Review of a minibinder against bacterial DNA-deoxyinosine glycosylase

Target sequence: MIETPDFNLSFEPLIFQNTEILILGSLPGRKSIELNQYYGHSRNRIWSILSYLKEKETPINYNDKKVFLNSLKIGLWDVAKSAIRKGSLDSNIKDERPNNIDLLTKTNPSIRIIGFNGKKSEQMFHKFFKLNPNIKYVSLPSSSPANMAINFENICKKWSQLFL

Starting binder sequence: MSEEEEKEFERLIIEIIYSLQDIQQVLQLMFISLNNGNIGAYAEAFVEEIKELIEKIKEDIEKMKKIQ

Computed backbone of the complex, before any changes:
Amino acid sequence: MIETPDFNLSFEPLIFQNTEILILGSLPGRKSIELNQYYGHSRNRIWSILSYLKEKETPINYNDKKVFLNSLKIGLWDVAKSAIRKGSLDSNIKDERPNNIDLLTKTNPSIRIIGFNGKKSEQMFHKFFKLNPNIKYVSLPSSSPANMAINFENICKKWSQLFL
Amino acid sequence: MSEEEEKEFERLIIEIIYSLQDIQQVLQLMFISLNNGNIGAYAEAFVEEIKELIEKIKEDIEKMKKIQ
Repeated sequence: MIETPDFNLSFEPLIFQNTEILILGSLPGRKSIELNQYYGHSRNRIWSILSYLKEKETPINYNDKKVFLNSLKIGLWDVAKSAIRKGSLDSNIKDERPNNIDLLTKTNPSIRIIGFNGKKSEQMFHKFFKLNPNIKYVSLPSSSPANMAINFENICKKWSQLFL
Repeated sequence: MSEEEEKEFERLIIEIIYSLQDIQQVLQLMFISLNNGNIGAYAEAFVEEIKELIEKIKEDIEKMKKIQ
């Protein structure tokens, strides 16, 4: 029996007219998919990190989060479109398919900085894409609740590279 | 049909599904550009992406026709 591929699709990009900074995760987390919201897990630190760095009130509801990102000229996407298993073989997780990030940056040339939210995002990006000389690439410790070993002060220090 | 031919047929089905999903994503990016008021500047880039994906689907269909 032929199994239909698992189409765990990432979200569409959250991009505004004058977005300058694109933050890339690897794939949405389970809670984000359940809520249909970027970084939906209540313990994800991205919102508090950005609020601290830009000295703004931390947004609570998702519409306010989108307005907040727009005001900071920040867009969101993920590197992987899906992690798909071919046929019946579980070992085919390696068939990750990338989002068309090259088309996004080509059609949104105001994007001048790409921040990798976590090591997995960065590793996946380099698997599929070459660096664009017009873009500054920044490695960021993951904002995920799974990465609580780095304290808030230190993760904010690392994330401040987005604004330098 | 041999086991090898069935696997190739399955691969082609999956590949076409992927190409259709990629077309859908190009359309999503087109709507973003439309909503941001800059579609005219990038229409050629979007159209070329779609044309390439359609050509890939056509090639996959031709391969499917050759499987016995």

All structures and effects on binding described here are computational predictions, not measurements.

Trial 1. Changing the binder's glutamate 10 to serine and isoleucine 17 to methionine leaves the ranking about the same. Both sit in the first helix. Ser10 rests against the target's Ile2 as the glutamate does, while Met17 gives up the isoleucine's contact with target Phe7, apparently at little cost. The starting binder remains the best design so far.

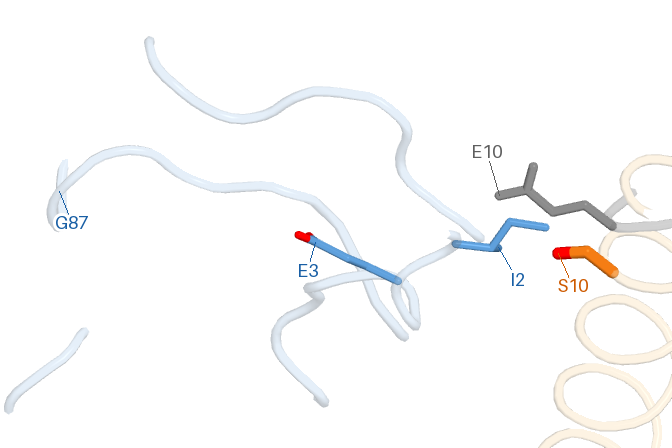
Glutamate 10 to serine near target Ile2 and Glu3, with the old side chain in gray, the new one in orange and target residues in blue. These views use one predicted model apiece and draw its polar contacts as dashes; the description keeps to bonds found in a majority of the models.

Trial 2. Aspartate 22 to tryptophan, leucine 29 to valine and tyrosine 42 to leucine are together predicted to be severely damaging. Before the edits, binder Asp22 forms salt bridges with target Lys81 and Arg97, Leu29 lies against target Pro13, Leu103 and Leu104, and the loop residue Tyr42 covers target Thr107 and Pro109. The variant cannot be placed reliably. A shorter valine may underfill the hydrophobic patch, but no single edit can be blamed.

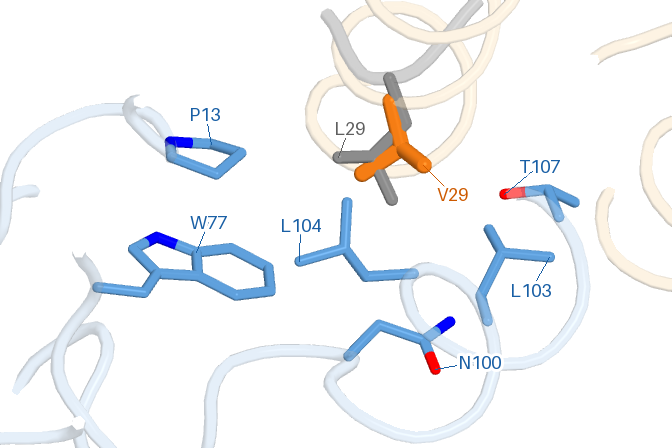
Leucine 29 to valine, with target Pro13, Trp77, Leu103 and Leu104.

Trial 3. Aspartate 22 to leucine with tyrosine 42 to isoleucine is predicted to be tolerated, without gain, and is not carried forward. Leu22 loses the salt bridges and only grazes target Lys81 and Pro98, while Ile42 keeps target Thr107 but not Pro109. Several other contacts rearrange. The salt bridges appear dispensable, at least in this combination.

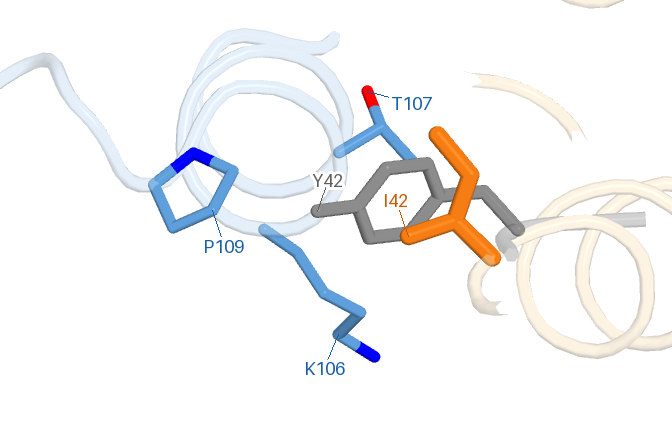
Tyrosine 42 to isoleucine beside target Lys106, Thr107 and Pro109.

Trial 4. With glutamine 21 to serine and asparagine 36 to leucine, predicted affinity increases. Gln21 leans on target Phe7 and hydrogen-bonds to Arg97; the smaller serine instead bonds to the Phe7 backbone and adds a bond to target Lys81. Toward the end of the first helix, Leu36 keeps the contact with target Gln17 and also reaches Phe16, a natural partner for a nonpolar side chain. Either edit could be responsible, and both enter the best design so far.

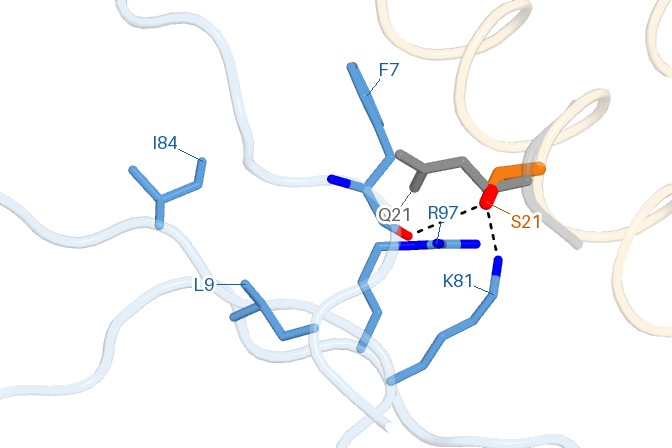
Glutamine 21 to serine among target Phe7, Lys81 and Arg97.

Trial 5. Aspartate 22 to phenylalanine and alanine 45 to isoleucine are favored by the calculation, and both are kept. Phe22 replaces the salt bridges to target Lys81 and Arg97 with packing on the same residues, whose long side chains can lie along an aromatic ring. In the second helix, Ile45 meets target Lys106 as the alanine does, but offers more nonpolar surface. Greater burial at either site may explain the gain.

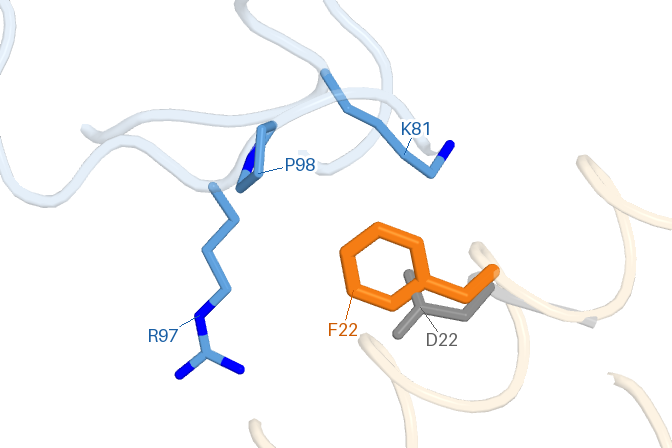
Aspartate 22 to phenylalanine, with target Lys81, Arg97 and Pro98.

Trial 6. A variant combining glutamate 15 to tryptophan, tyrosine 42 to glutamine and isoleucine 45 to glutamine ranks lower than the best design so far. Trp15 lies against target Arg97 but cannot keep the glutamate's salt bridge to it. Gln42 retains target Thr107 and loses Pro109, and Gln45 still touches target Lys106. The cost may come from the lost charge pair, the more polar packing surfaces, or both.

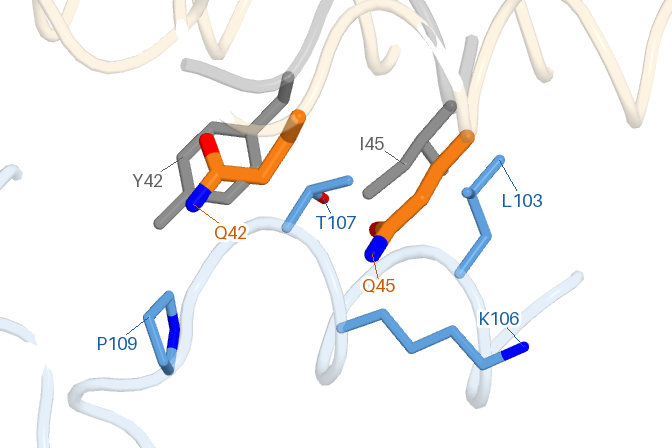
Tyrosine 42 to glutamine and isoleucine 45 to glutamine near target Lys106, Thr107 and Pro109.

Trial 7. Isoleucine 14 to proline, serine 21 to asparagine and glutamate 49 to arginine are strongly disfavored by the calculation. No dependable binding geometry emerges. In the best design so far, Ile14 sits on target Pro5 and Phe7, Ser21 now only brushes target Phe7 and Lys81, and Glu49 hydrogen-bonds to target Asn100 while touching Leu103. Proline may disrupt the first helix, and arginine may fit poorly beside Asn100, but the effects cannot be separated.

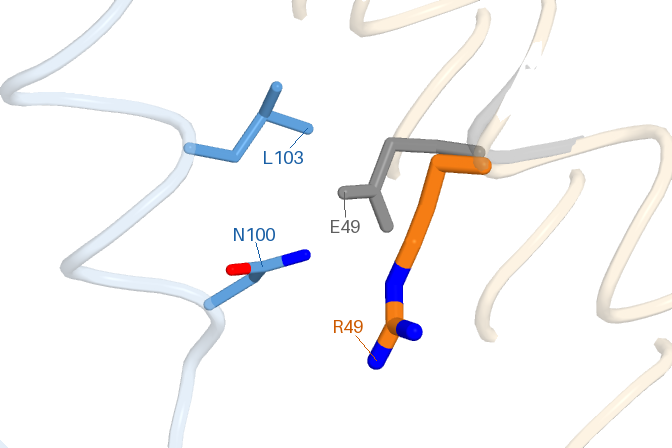
Glutamate 49 to arginine near target Asn100 and Leu103, with the variant laid onto the earlier design's pose.

Trial 8. After tyrosine 42 to isoleucine and phenylalanine 46 to asparagine, predicted affinity decreases sharply. The variant's position on the target is uncertain. Since Ile42 is tolerated in trial 3, though in a different background, suspicion falls on position 46. There the binder's phenylalanine covers target Leu103 and Thr107, a surface that a small polar amide would probably bury poorly.

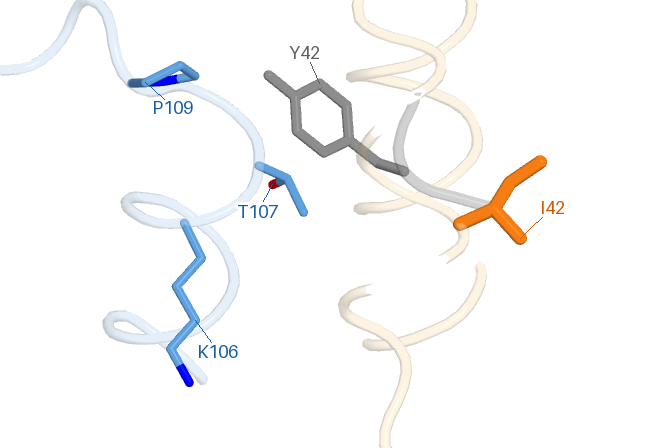
Tyrosine 42 to isoleucine, shown with target Lys106, Thr107 and Pro109.

Trial 9. Isoleucine 13 to valine, glutamine 24 to aspartate and serine 33 to asparagine are predicted to be advantageous, and all join the best design so far. Positions 13 and 24 have no lasting contact with the target before or after. Ser33 has none either, but the longer Asn33 hydrogen-bonds to target Asn108 and the backbone of Thr107. These bonds are a plausible cause, though the edit is not tested alone. Binder Gln28 also gains contact with target Glu12, and binder Leu36 with target Ile15.

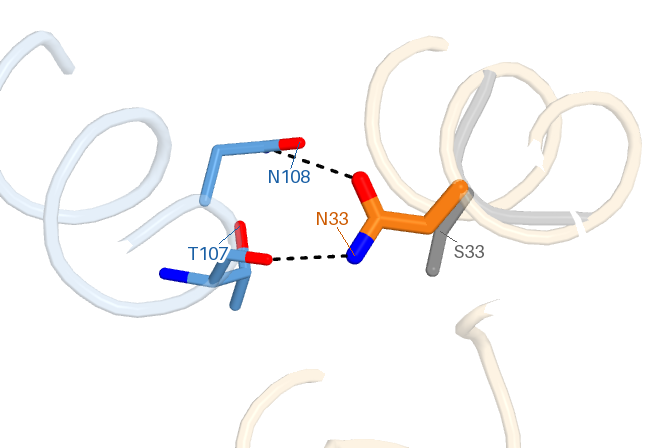
Serine 33 to asparagine beside target Thr107 and Asn108.

Trial 10. Pairing isoleucine 17 to tyrosine with phenylalanine 22 to aspartate makes the design rank lower. Tyr17 extends beyond target Phe7 to Thr4 and Pro5, and Asp22 restores the salt bridges to target Lys81 and Arg97. Meanwhile binder Ile14 loses Phe7, and binder Glu15 loses its bridge to Arg97. The new interactions may therefore displace existing ones rather than add to them.

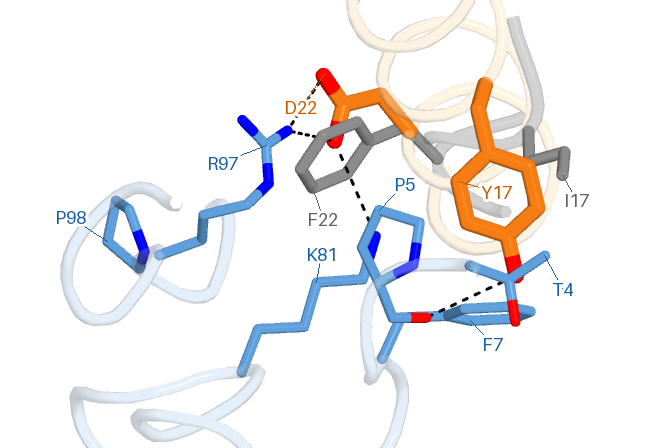
Phenylalanine 22 to aspartate and isoleucine 17 to tyrosine, with target Thr4, Phe7, Lys81 and Arg97.

Trial 11. With isoleucine 17 to tyrosine, valine 26 to alanine and tyrosine 42 to alanine, the design ranks far lower. Tyr17 touches target Thr4 as well as Phe7, but Ala26 no longer reaches target Leu103, and Ala42 leaves target Thr107 and Pro109. The hydrogen bonds from binder Asn33 also disappear. Stripping side chains from this region probably outweighs the contacts gained elsewhere, including a salt bridge from binder Glu44 to target Lys106.

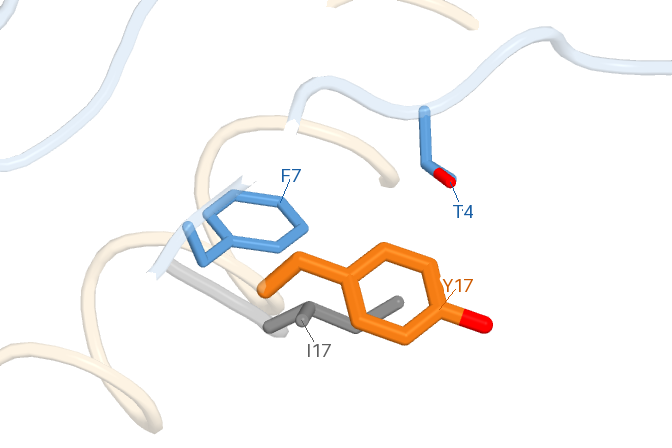
Isoleucine 17 to tyrosine next to target Thr4 and Phe7.

Trial 12. Isoleucine 17 to tyrosine with glutamine 28 to arginine is disfavored by the calculation. Tyr17 meets target Phe7 as the isoleucine does, and Arg28 adds a salt bridge to the existing contact with target Glu12. Binder Leu36 loses target Ile15, but otherwise the contacts do not explain the decline. Tyr17 recurs in lower-ranked variants, which makes it suspect without isolating it.

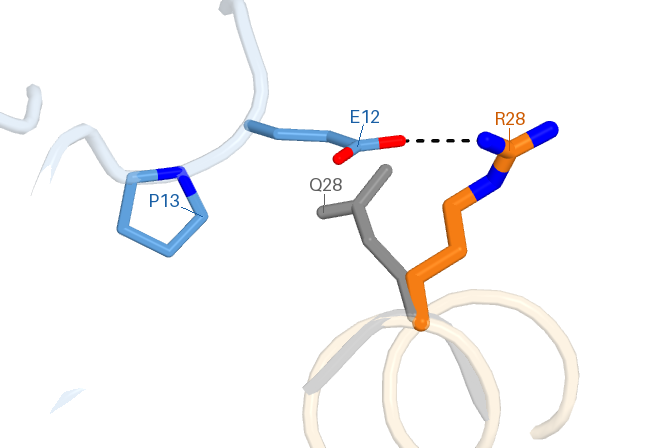
Glutamine 28 to arginine beside target Glu12 and Pro13.

Trial 13. Glutamine 25 to methionine and leucine 36 to lysine bring a large decrease in predicted affinity. Gln25 nestles against target Trp77, Lys81 and Asn99, hydrogen-bonding to Asn99 and the backbone of Asn100. Methionine lacks the amide and offers only packing, on target Pro13, Trp77, Asn100 and Leu103. Lys36 trades target Ile15 and Phe16 for hydrogen bonds to Asn108 and the Gln17 backbone. The binder shifts and loses contacts with target Ile2 and Pro5, suggesting that one or both original residues hold it in register.

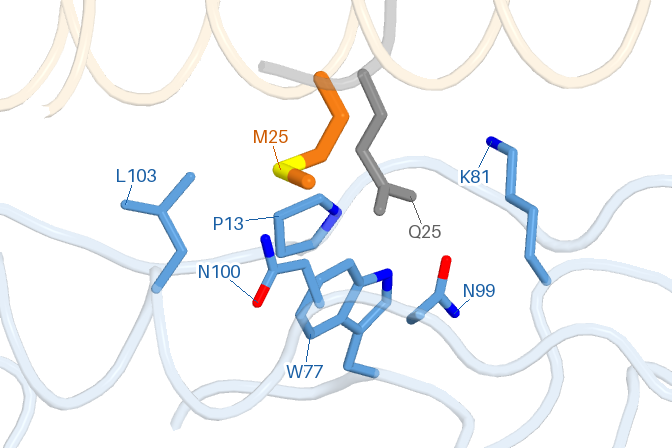
Glutamine 25 to methionine among target Pro13, Trp77, Asn99 and Asn100.

Trial 14. Tyrosine 18 to tryptophan and asparagine 38 to threonine leave predicted affinity essentially unchanged, and neither is kept. Trp18 preserves the packing on target Pro5, Phe7 and Arg97 and adds Ser82, so this site seems to accept a larger ring. In the binder's loop, Thr38 gives up only a marginal contact with target Thr107 and Asn108.

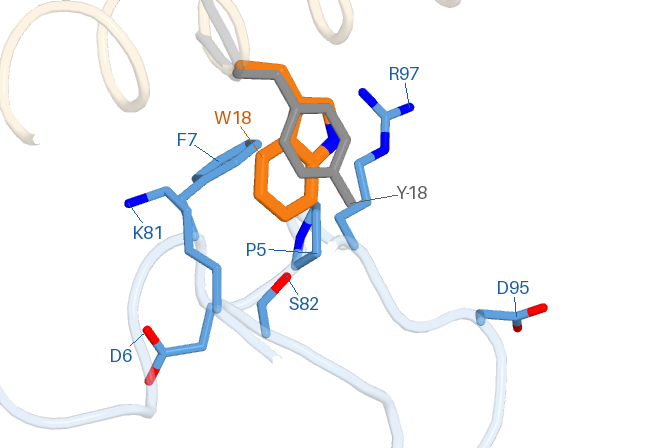
Tyrosine 18 to tryptophan, with target Pro5, Phe7, Ser82 and Arg97.

Trial 15. Glutamate 10 to methionine plus glutamine 25 to leucine is predicted to be highly damaging. The modelled complex is too uncertain to show new contacts. Glu10 touches only target Ile2, and its position accepts serine in trial 1. The likelier cause is thus Leu25, whose side chain cannot reproduce the glutamine's hydrogen bonds to target Asn99 and Asn100.

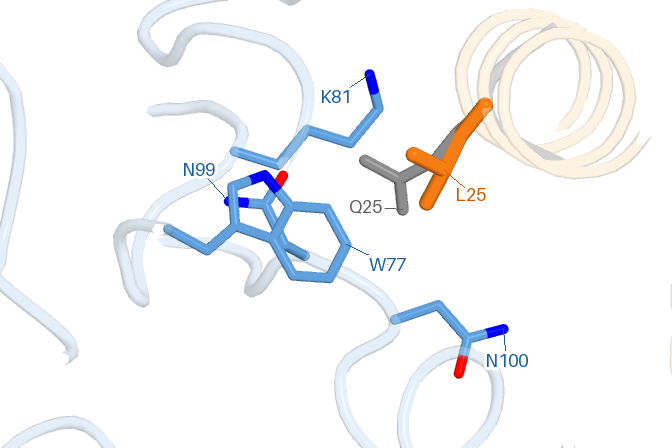
Glutamine 25 to leucine near target Trp77, Asn99 and Asn100, with the variant superimposed on the earlier design's pose.

Trial 16. On changing isoleucine 14 to leucine and phenylalanine 22 to tryptophan, predicted affinity decreases. Leu14 keeps target Pro5 but loses Phe7, and Trp22 settles against target Pro98 and Asn100 instead of Lys81 and Arg97. Both edits conserve the type of side chain, so shape probably matters at one or both sites.

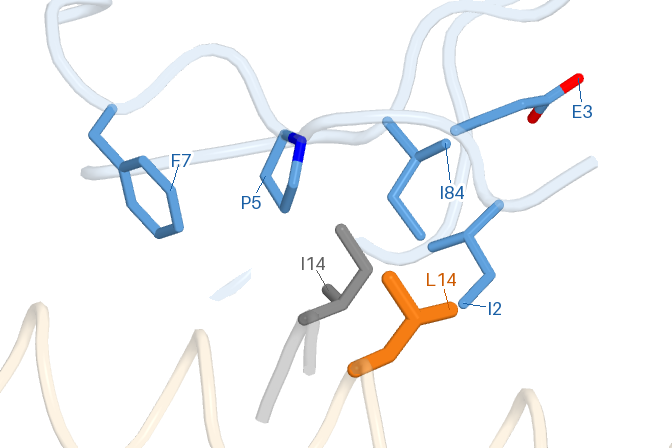
Isoleucine 14 to leucine near target Ile2, Pro5 and Phe7.

Trial 17. The variant with glutamine 25 to threonine and phenylalanine 46 to serine ranks far below the best design so far. It has no trustworthy placement on the target. Threonine is polar but may be too short to bond with target Asn99 and Asn100, while serine offers little to cover target Leu103 and Thr107. Either loss would fit the earlier trials at these positions.

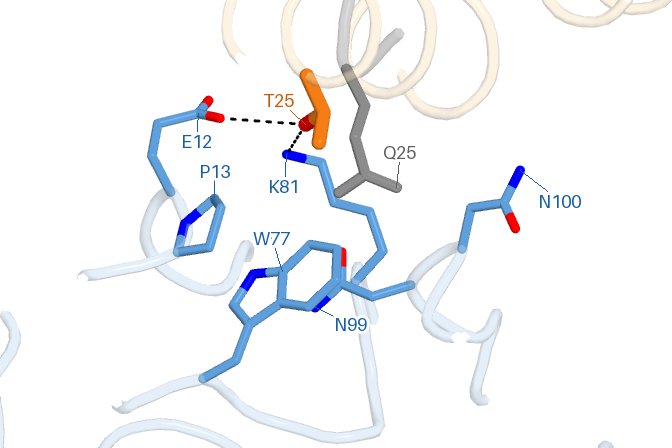
Glutamine 25 to threonine, with target Trp77, Lys81, Asn99 and Asn100.

Trial 18. Tyrosine 18 to tryptophan with phenylalanine 22 to glutamate is predicted to be tolerated, ranking about level, and is not adopted. Trp18 keeps target Phe7 and Arg97, loses Pro5 and gains Lys81 and Ser82. Glu22 merely skims Lys81. The larger ring at 18 might offset the missing phenylalanine, or position 22 may contribute less than its packing suggests.

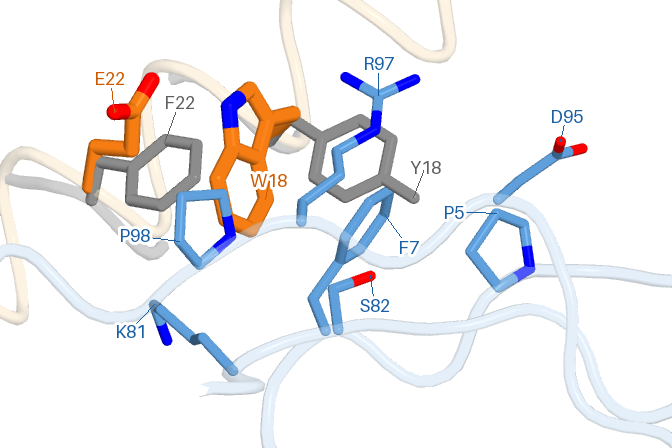
Tyrosine 18 to tryptophan and phenylalanine 22 to glutamate among target Phe7, Lys81, Ser82 and Arg97.

The best design overall comes from trial 9 and ranks far higher than the start, with a confidently predicted interface. It carries isoleucine 13 to valine, glutamine 21 to serine, aspartate 22 to phenylalanine, glutamine 24 to aspartate, serine 33 to asparagine, asparagine 36 to leucine and alanine 45 to isoleucine.

Final binder sequence: MSEEEEKEFERLVIEIIYSLSFIDQVLQLMFINLNLGNIGAYAEIFVEEIKELIEKIKEDIEKMKKIQ

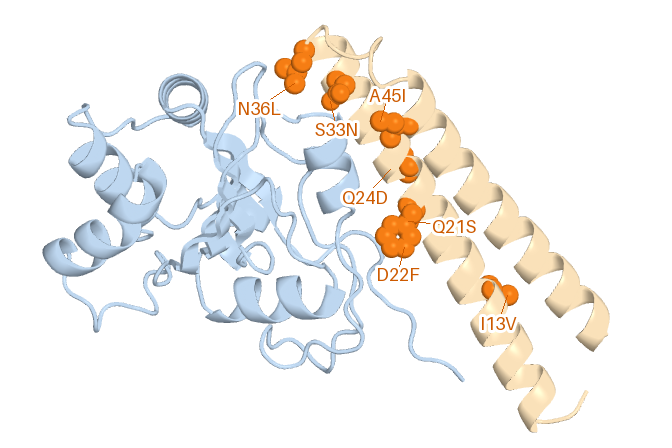
The whole final complex, with the target in pale blue, the binder in pale orange and side chains that differ from the start as orange spheres.

The predictions favor a first helix with a polar anchor surrounded by nonpolar packing, although every position is judged from combined edits. The anchor is binder Gln25, whose amide bonds to target Asn99 and Asn100. On one side, binder Ile14, Ile17 and an aromatic residue at 18 gather around target Phe7. Phenylalanine at 22 suits target Lys81 and Arg97, though glutamate is tolerated alongside Trp18, and a small serine fits at 21.

On the other side, the calculation favors hydrophobic side chains at binder positions 26, 29 and 46 around target Leu103, and leucine at 36 against target Ile15 and Phe16. It also favors asparagine at 33 bonding to target Thr107 and Asn108, a bulky residue at 42 over Thr107, and isoleucine at 45 against target Lys106.

The predictions argue most consistently against replacing binder Gln25 or putting a small polar residue at 46. They also caution against trimming positions 26, 29 or 42, and against proline at 14, tyrosine at 17 and tryptophan at 22. Added salt bridges bring no predicted gain in any variant that forms them.